# Fitting a nanobody to a helix-turn-helix regulator

The target is a helix-turn-helix transcriptional regulator from Comamonadaceae.

Target sequence: MTPQQQKRIAKAVGALIARARAQTQMTQEDVAEALEVGAETVSRIERGMVPPTLARLFEFAELFGCRVDELLLEASNRSADQAAAIASQLAELNPDDRAMVANIVNQMATHLRAKKLQTKRQH

The starting binder is a nanobody: QVQLQESGGGLVQPGGSLRLSCAASGFNVGAASLGWFRQAPGKEREFVAASSPSGRSTNYADSVKGRFTISTDNAKNTVYLQMNSLNSGDTAVYYCAASRRLRYDLETEESYDYWGQGTQVTVSS

The two are predicted to dock like this:
């Protein structure tokens, strides 16, 4: 994945996190305290300056009371670009951590397919 | 400065209702992990009810399910425990508890950093 594609995805995910936070009426400072990070860290993630880790995404979802897929759904429209980004991140992990991440991605993909089928039926 | 202050306790007849309030200061209840615990005379303090941040997830002890409801009013920064169909087994000092950090085990006292002073609920004929 190119640096430009990475930046575009980080901005899309950050915007989804900011939208989810706004719906809960939490401030960035509230989130920072709950996740034990600096308020600047939350601000940078929401502005797309620093991509959140996968673990961080699950923490945001738990804190906001939403599904993780709601923080990812519109981040990219090209599955090949997303696959390349995931592969690049996985290459930096040891084998056990890669296996854990791959399992989580599979669970999320299964969940998103089920959600998409439900949304299609309602339209 | 984090503070929690319970109110609304008192004497009530069996089958009656009470609503406990816990006024919070120094943090946003909507972003906190929140709990209610109680301690009857001669017993260990026990879990009653909990709410995750944003209020999306709630938990109850089996002995109070269907009778008690935890809720929040974010505008008043206050946590409530609505207690219905009270019986003598509900007589206890009730404590409000909070953590400003994300917690996953809300039934455990150690998950909470801040505690109120308690309010007495007495159910008697």

The site spans target residues 24–36 and 59–67, mostly helix with some loop, and mixes acidic and hydrophobic side chains. Numbering runs sequentially along each chain, without an antibody scheme. Nothing here has been made or tested; structures and binding effects are all predictions.

Each candidate mutates the template, meaning the best design so far, and is compared with it.

## P53W

The binder's P53, in CDR2, rests against the target's L63. Suppose it becomes tryptophan: what happens to binding?

Probably little. W53 reaches the target's M26 and A34 as well as L63, and binder R103 gains a salt bridge to E36. But binder N28 loses its hold on target D30, so gains and losses may cancel. The template stays.

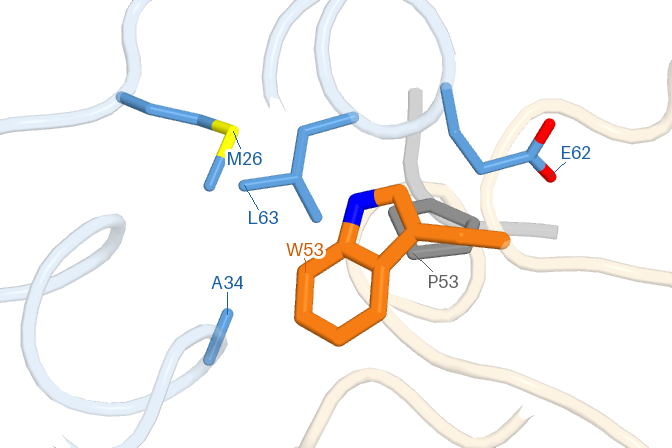
P53W near the target's M26, A34, E62 and L63, with the old side chain gray, the new one orange and target residues blue. Only one of the repeated predictions is pictured each time, with dashes for its possible hydrogen bonds; the description keeps to bonds found in a majority of the models.

## L102G

In CDR3, L102 nestles against the target's L35, E59 and E62 and makes a backbone-to-backbone hydrogen bond with A34. Does L102G enhance predicted binding?

No, it greatly diminishes it, and no reliable binding pose emerges. Glycine likely gives up the packing and loosens the backbone that meets A34.

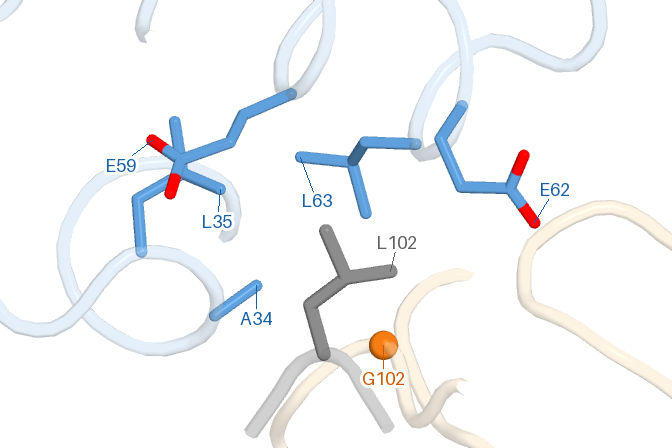
L102G laid onto the template's pose, near target A34, L35, E59, E62 and L63.

## L102I

The same leucine, against target L35, E59 and E62, now becomes its isomer. True or false: L102I is predicted to bind less tightly than the template.

True, far less, and its placement is uncertain. Isoleucine is similarly hydrophobic but branches closer to the backbone, which suggests that shape matters here.

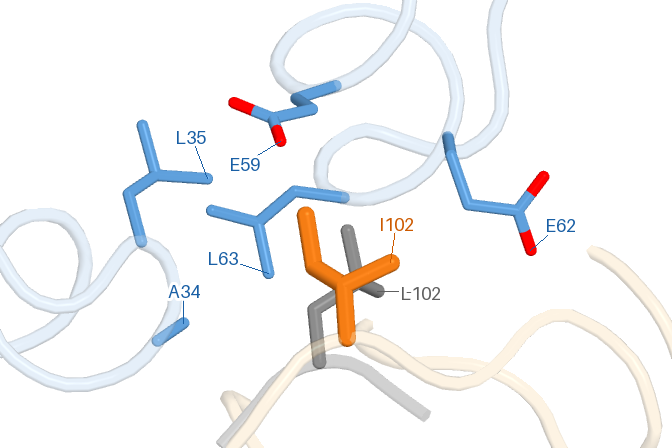
L102I beside target A34, L35, E59, E62 and L63.

## R100K

CDR3's R100 lies against the target's E33 and forms a salt bridge with it. Would the binder bind better or worse after R100K?

Neither; the prediction is similar, and the template stays. Lysine keeps both the packing and the bridge, so either long, positive side chain seems to serve. Elsewhere, binder R56 picks up contact with E62, while N28 packs less against D30.

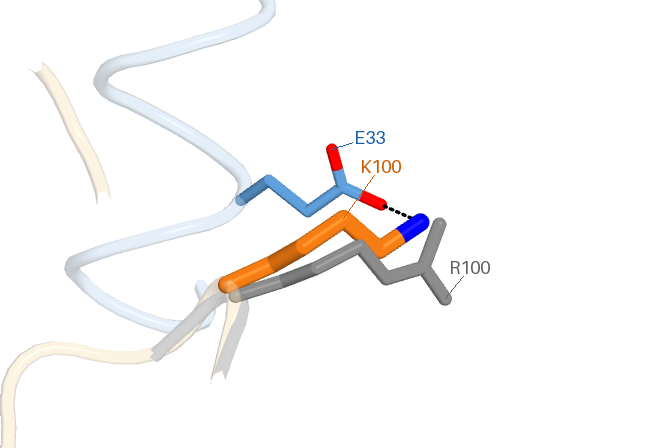
R100K beside target E33.

## Y104S

Y104, also in CDR3, leans on the target's E62. Is predicted binding lower or higher after Y104S?

Essentially the same, so the template is kept. Serine makes no lasting contact with the target, implying that the ring contributes little.

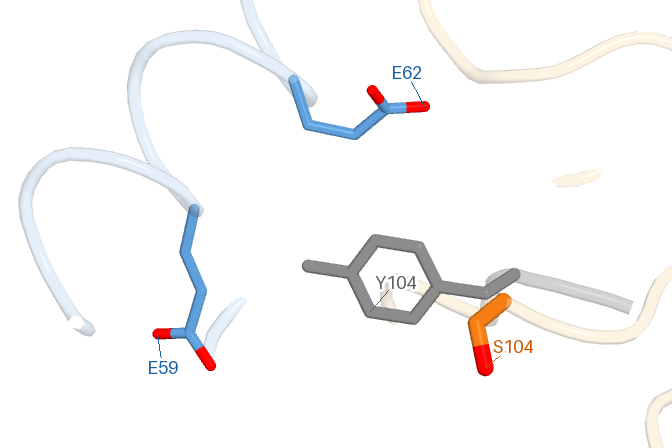
Y104S near target E59 and E62.

## R100Y

Suppose tyrosine replaces R100, the binder's salt-bridge partner for target E33. What happens to binding?

It would probably weaken sharply, and no convincing pose is found. Since lysine is tolerated, the lost positive charge is a likely cause, though the rigid ring may also fit poorly.

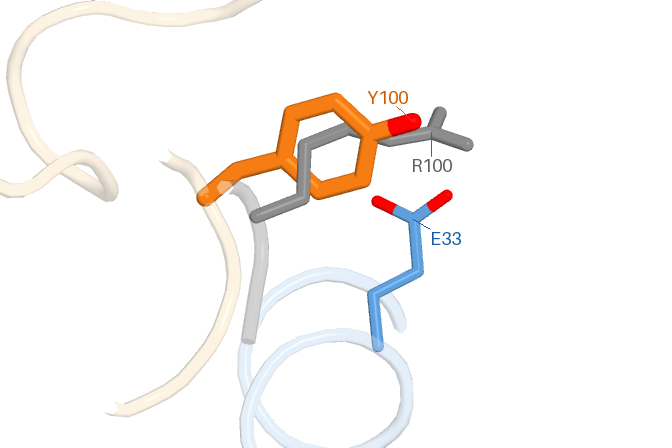
R100Y beside target E33.

## D105T

CDR3's D105 has no consistent contact with the target. Does D105T enhance predicted binding?

No, it is essentially unaltered, and the template stays. Threonine does not engage the target either, and the charge is probably too far away to matter.

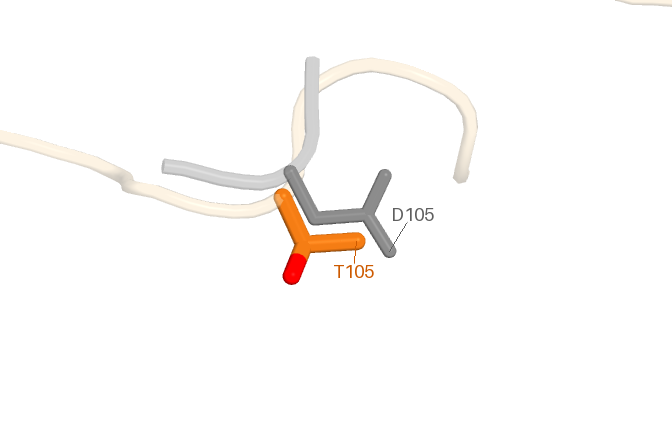
D105T, with no target residue close enough to draw.

## S54F and L102I

CDR2's S54 grazes the target's T24, M26, L63, F64 and G65, while L102 meets A34, L35, E59 and E62. True or false: S54F with L102I is predicted to bind less tightly than the template.

True, by a wide margin, with no dependable pose. L102I does this alone, so we learn little about the phenylalanine.

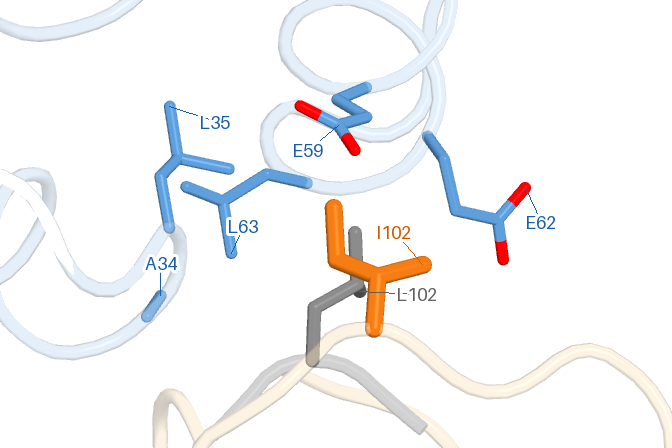
The L102I mutation of this pair, near target A34, L35, E59, E62 and L63.

## S54A and Y104F

This candidate removes the hydroxyl from both S54, which brushes the target around F64, and Y104, which touches E62. Would it bind better or worse?

Worse, the prediction says, and its pose is uncertain. The tolerance for Y104S casts some suspicion on S54A, but neither mutation is tried alone.

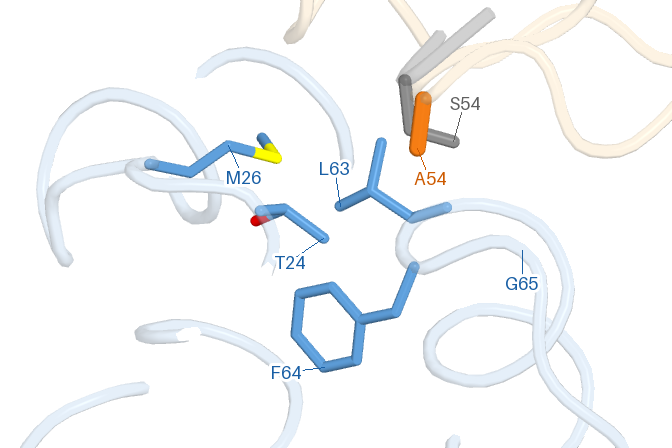
S54A near target T24, M26, L63, F64 and G65.

## G30N

The binder's G30, in CDR1, only skims the target's M26. Is predicted binding lower or higher after G30N?

Higher, and this candidate becomes the template. N30 hydrogen-bonds to the backbone of target T24, and binder R56 gains contact with E62. The short amide plausibly supplies an anchor that glycine, with no side chain, cannot.

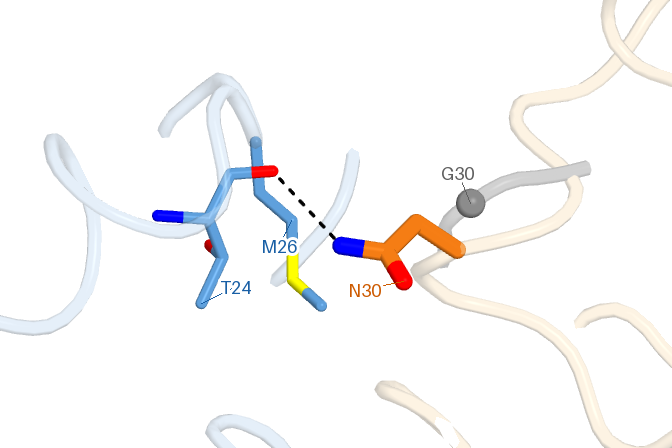
G30N beside target T24 and M26.

## R101D

CDR3's R101 packs against the target's E36 and forms a salt bridge with it. Suppose it becomes aspartate: what happens to binding?

It would likely weaken greatly, and the model cannot place the binder with confidence. A negative charge near target E33 and E36 is probably repelled.

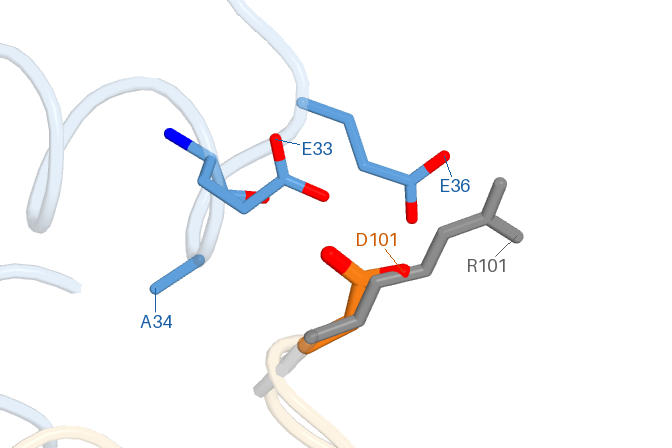
R101D laid onto the template's pose, near target E33, A34 and E36.

## S52Y and R101P

CDR2's S52 lightly touches the target's E62, and R101 pairs with E36. Does S52Y with R101P enhance predicted binding?

No, it falls steeply, and no credible pose remains. Tyrosine could crowd the interface, or proline could distort the loop beside L102; the pair does not separate these explanations.

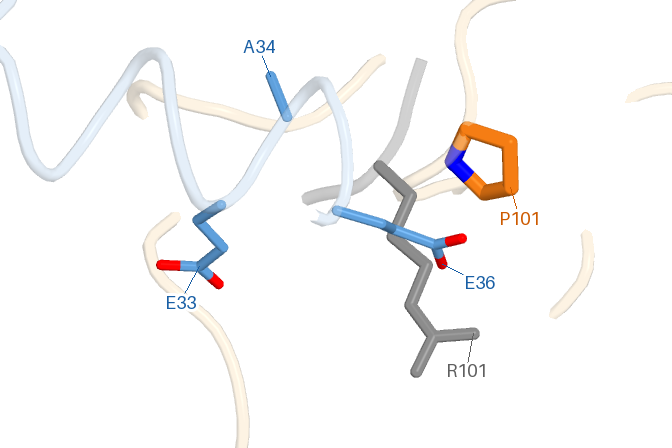
R101P near target E33, A34 and E36.

## N30Q and S54M

In the current template, N30 hydrogen-bonds to the target's T24 backbone, while S54 bonds to the L63 backbone and sits against F64. True or false: N30Q with S54M is predicted to bind less tightly.

True, much less. Q30 merely brushes T24 and M26, and M54 packs against T24, M26, F64 and G65. Both backbone bonds disappear, along with binder N28's bond to D30 and Y104's contact with E62. Added packing apparently cannot replace well-placed polar groups, though either mutation could be responsible.

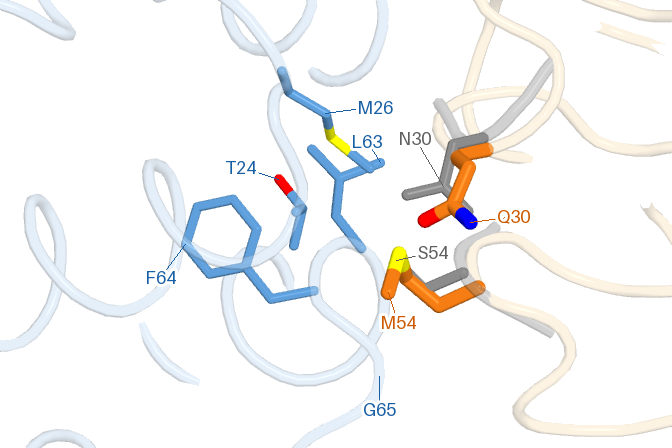
S54M and N30Q near target T24, M26, L63, F64 and G65.

## S99V and R101Q

In CDR3, S99 makes no regular target contact, while R101 bridges to the target's E36. Would the binder bind better or worse with S99V and R101Q?

Better, by prediction, and the pair joins G30N in the template. Q101 hydrogen-bonds to E33 and still packs on E36, whose salt bridge passes to binder R103. Position 101 therefore seems not to need a positive charge. V99 has no steady contact but might shape the loop, so neither mutation gets sole credit.

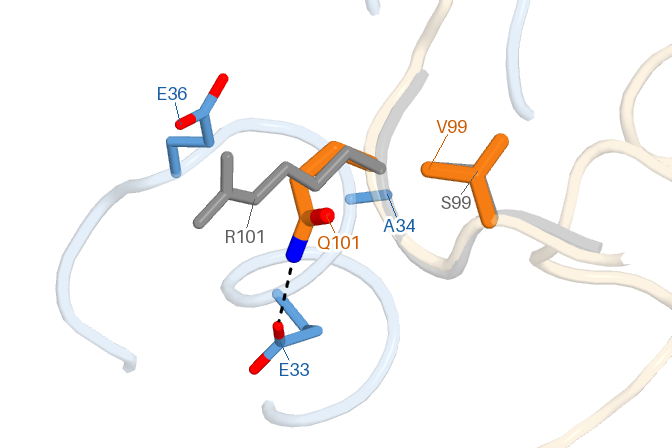
R101Q and S99V near target E33, A34 and E36.

## R56H and R100Y

CDR2's R56 hydrogen-bonds to the target's A61 and C66 backbones, packs against E62 and G65, and forms a salt bridge with E62. R100 pairs with E33. Is predicted binding lower or higher after R56H and R100Y?

Far lower, without a trustworthy pose. Histidine lacks arginine's reach and is mostly neutral, but R100Y could explain the result by itself.

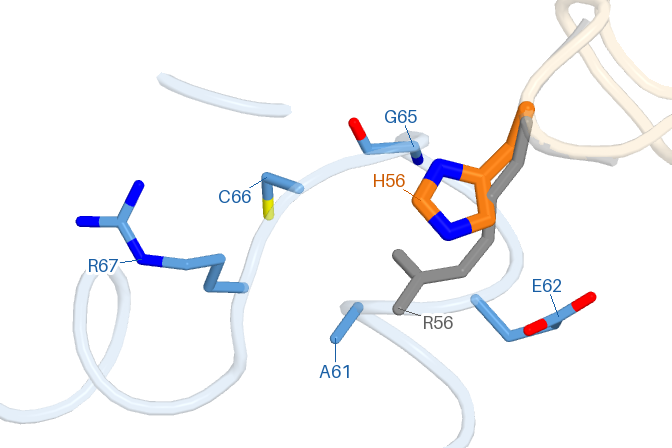
R56H laid onto the template's pose, near target A61, E62, G65, C66 and R67.

## What this target wants

The best design carries G30N, S99V and R101Q. It is predicted to bind far better than the start, with moderate confidence in the modelled interface.

Final sequence: QVQLQESGGGLVQPGGSLRLSCAASGFNVNAASLGWFRQAPGKEREFVAASSPSGRSTNYADSVKGRFTISTDNAKNTVYLQMNSLNSGDTAVYYCAAVRQLRYDLETEESYDYWGQGTQVTVSS

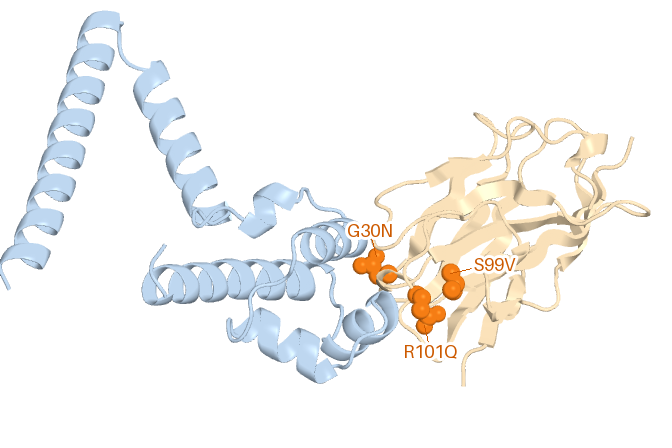
The final complex, with the target pale blue, the binder pale orange and side chains that differ from the start as orange spheres.

In CDR3, the predictions favor leucine at 102, against target L35, E59 and E62, and arginine or lysine at 100, facing E33. Glutamine suits 101, at least alongside V99, with R103 pairing with E36.

In CDR1 and CDR2, they favor short polar side chains that reach the target's backbone: asparagine at 30 for T24 and, less certainly, serine at 54 for L63 and F64. Binder N28 bonds to Q25 and D30, and R56 to A61, E62 and C66, though neither is tested in isolation. Binder positions 53, 104 and 105 tolerate the single mutations tried.

The predictions argue against glycine or isoleucine at 102, tyrosine at 100 and aspartate at 101. Larger residues at 30, 52 and 54, alanine at 54, proline at 101 and histidine at 56 also warrant caution, though each appears only in a pair.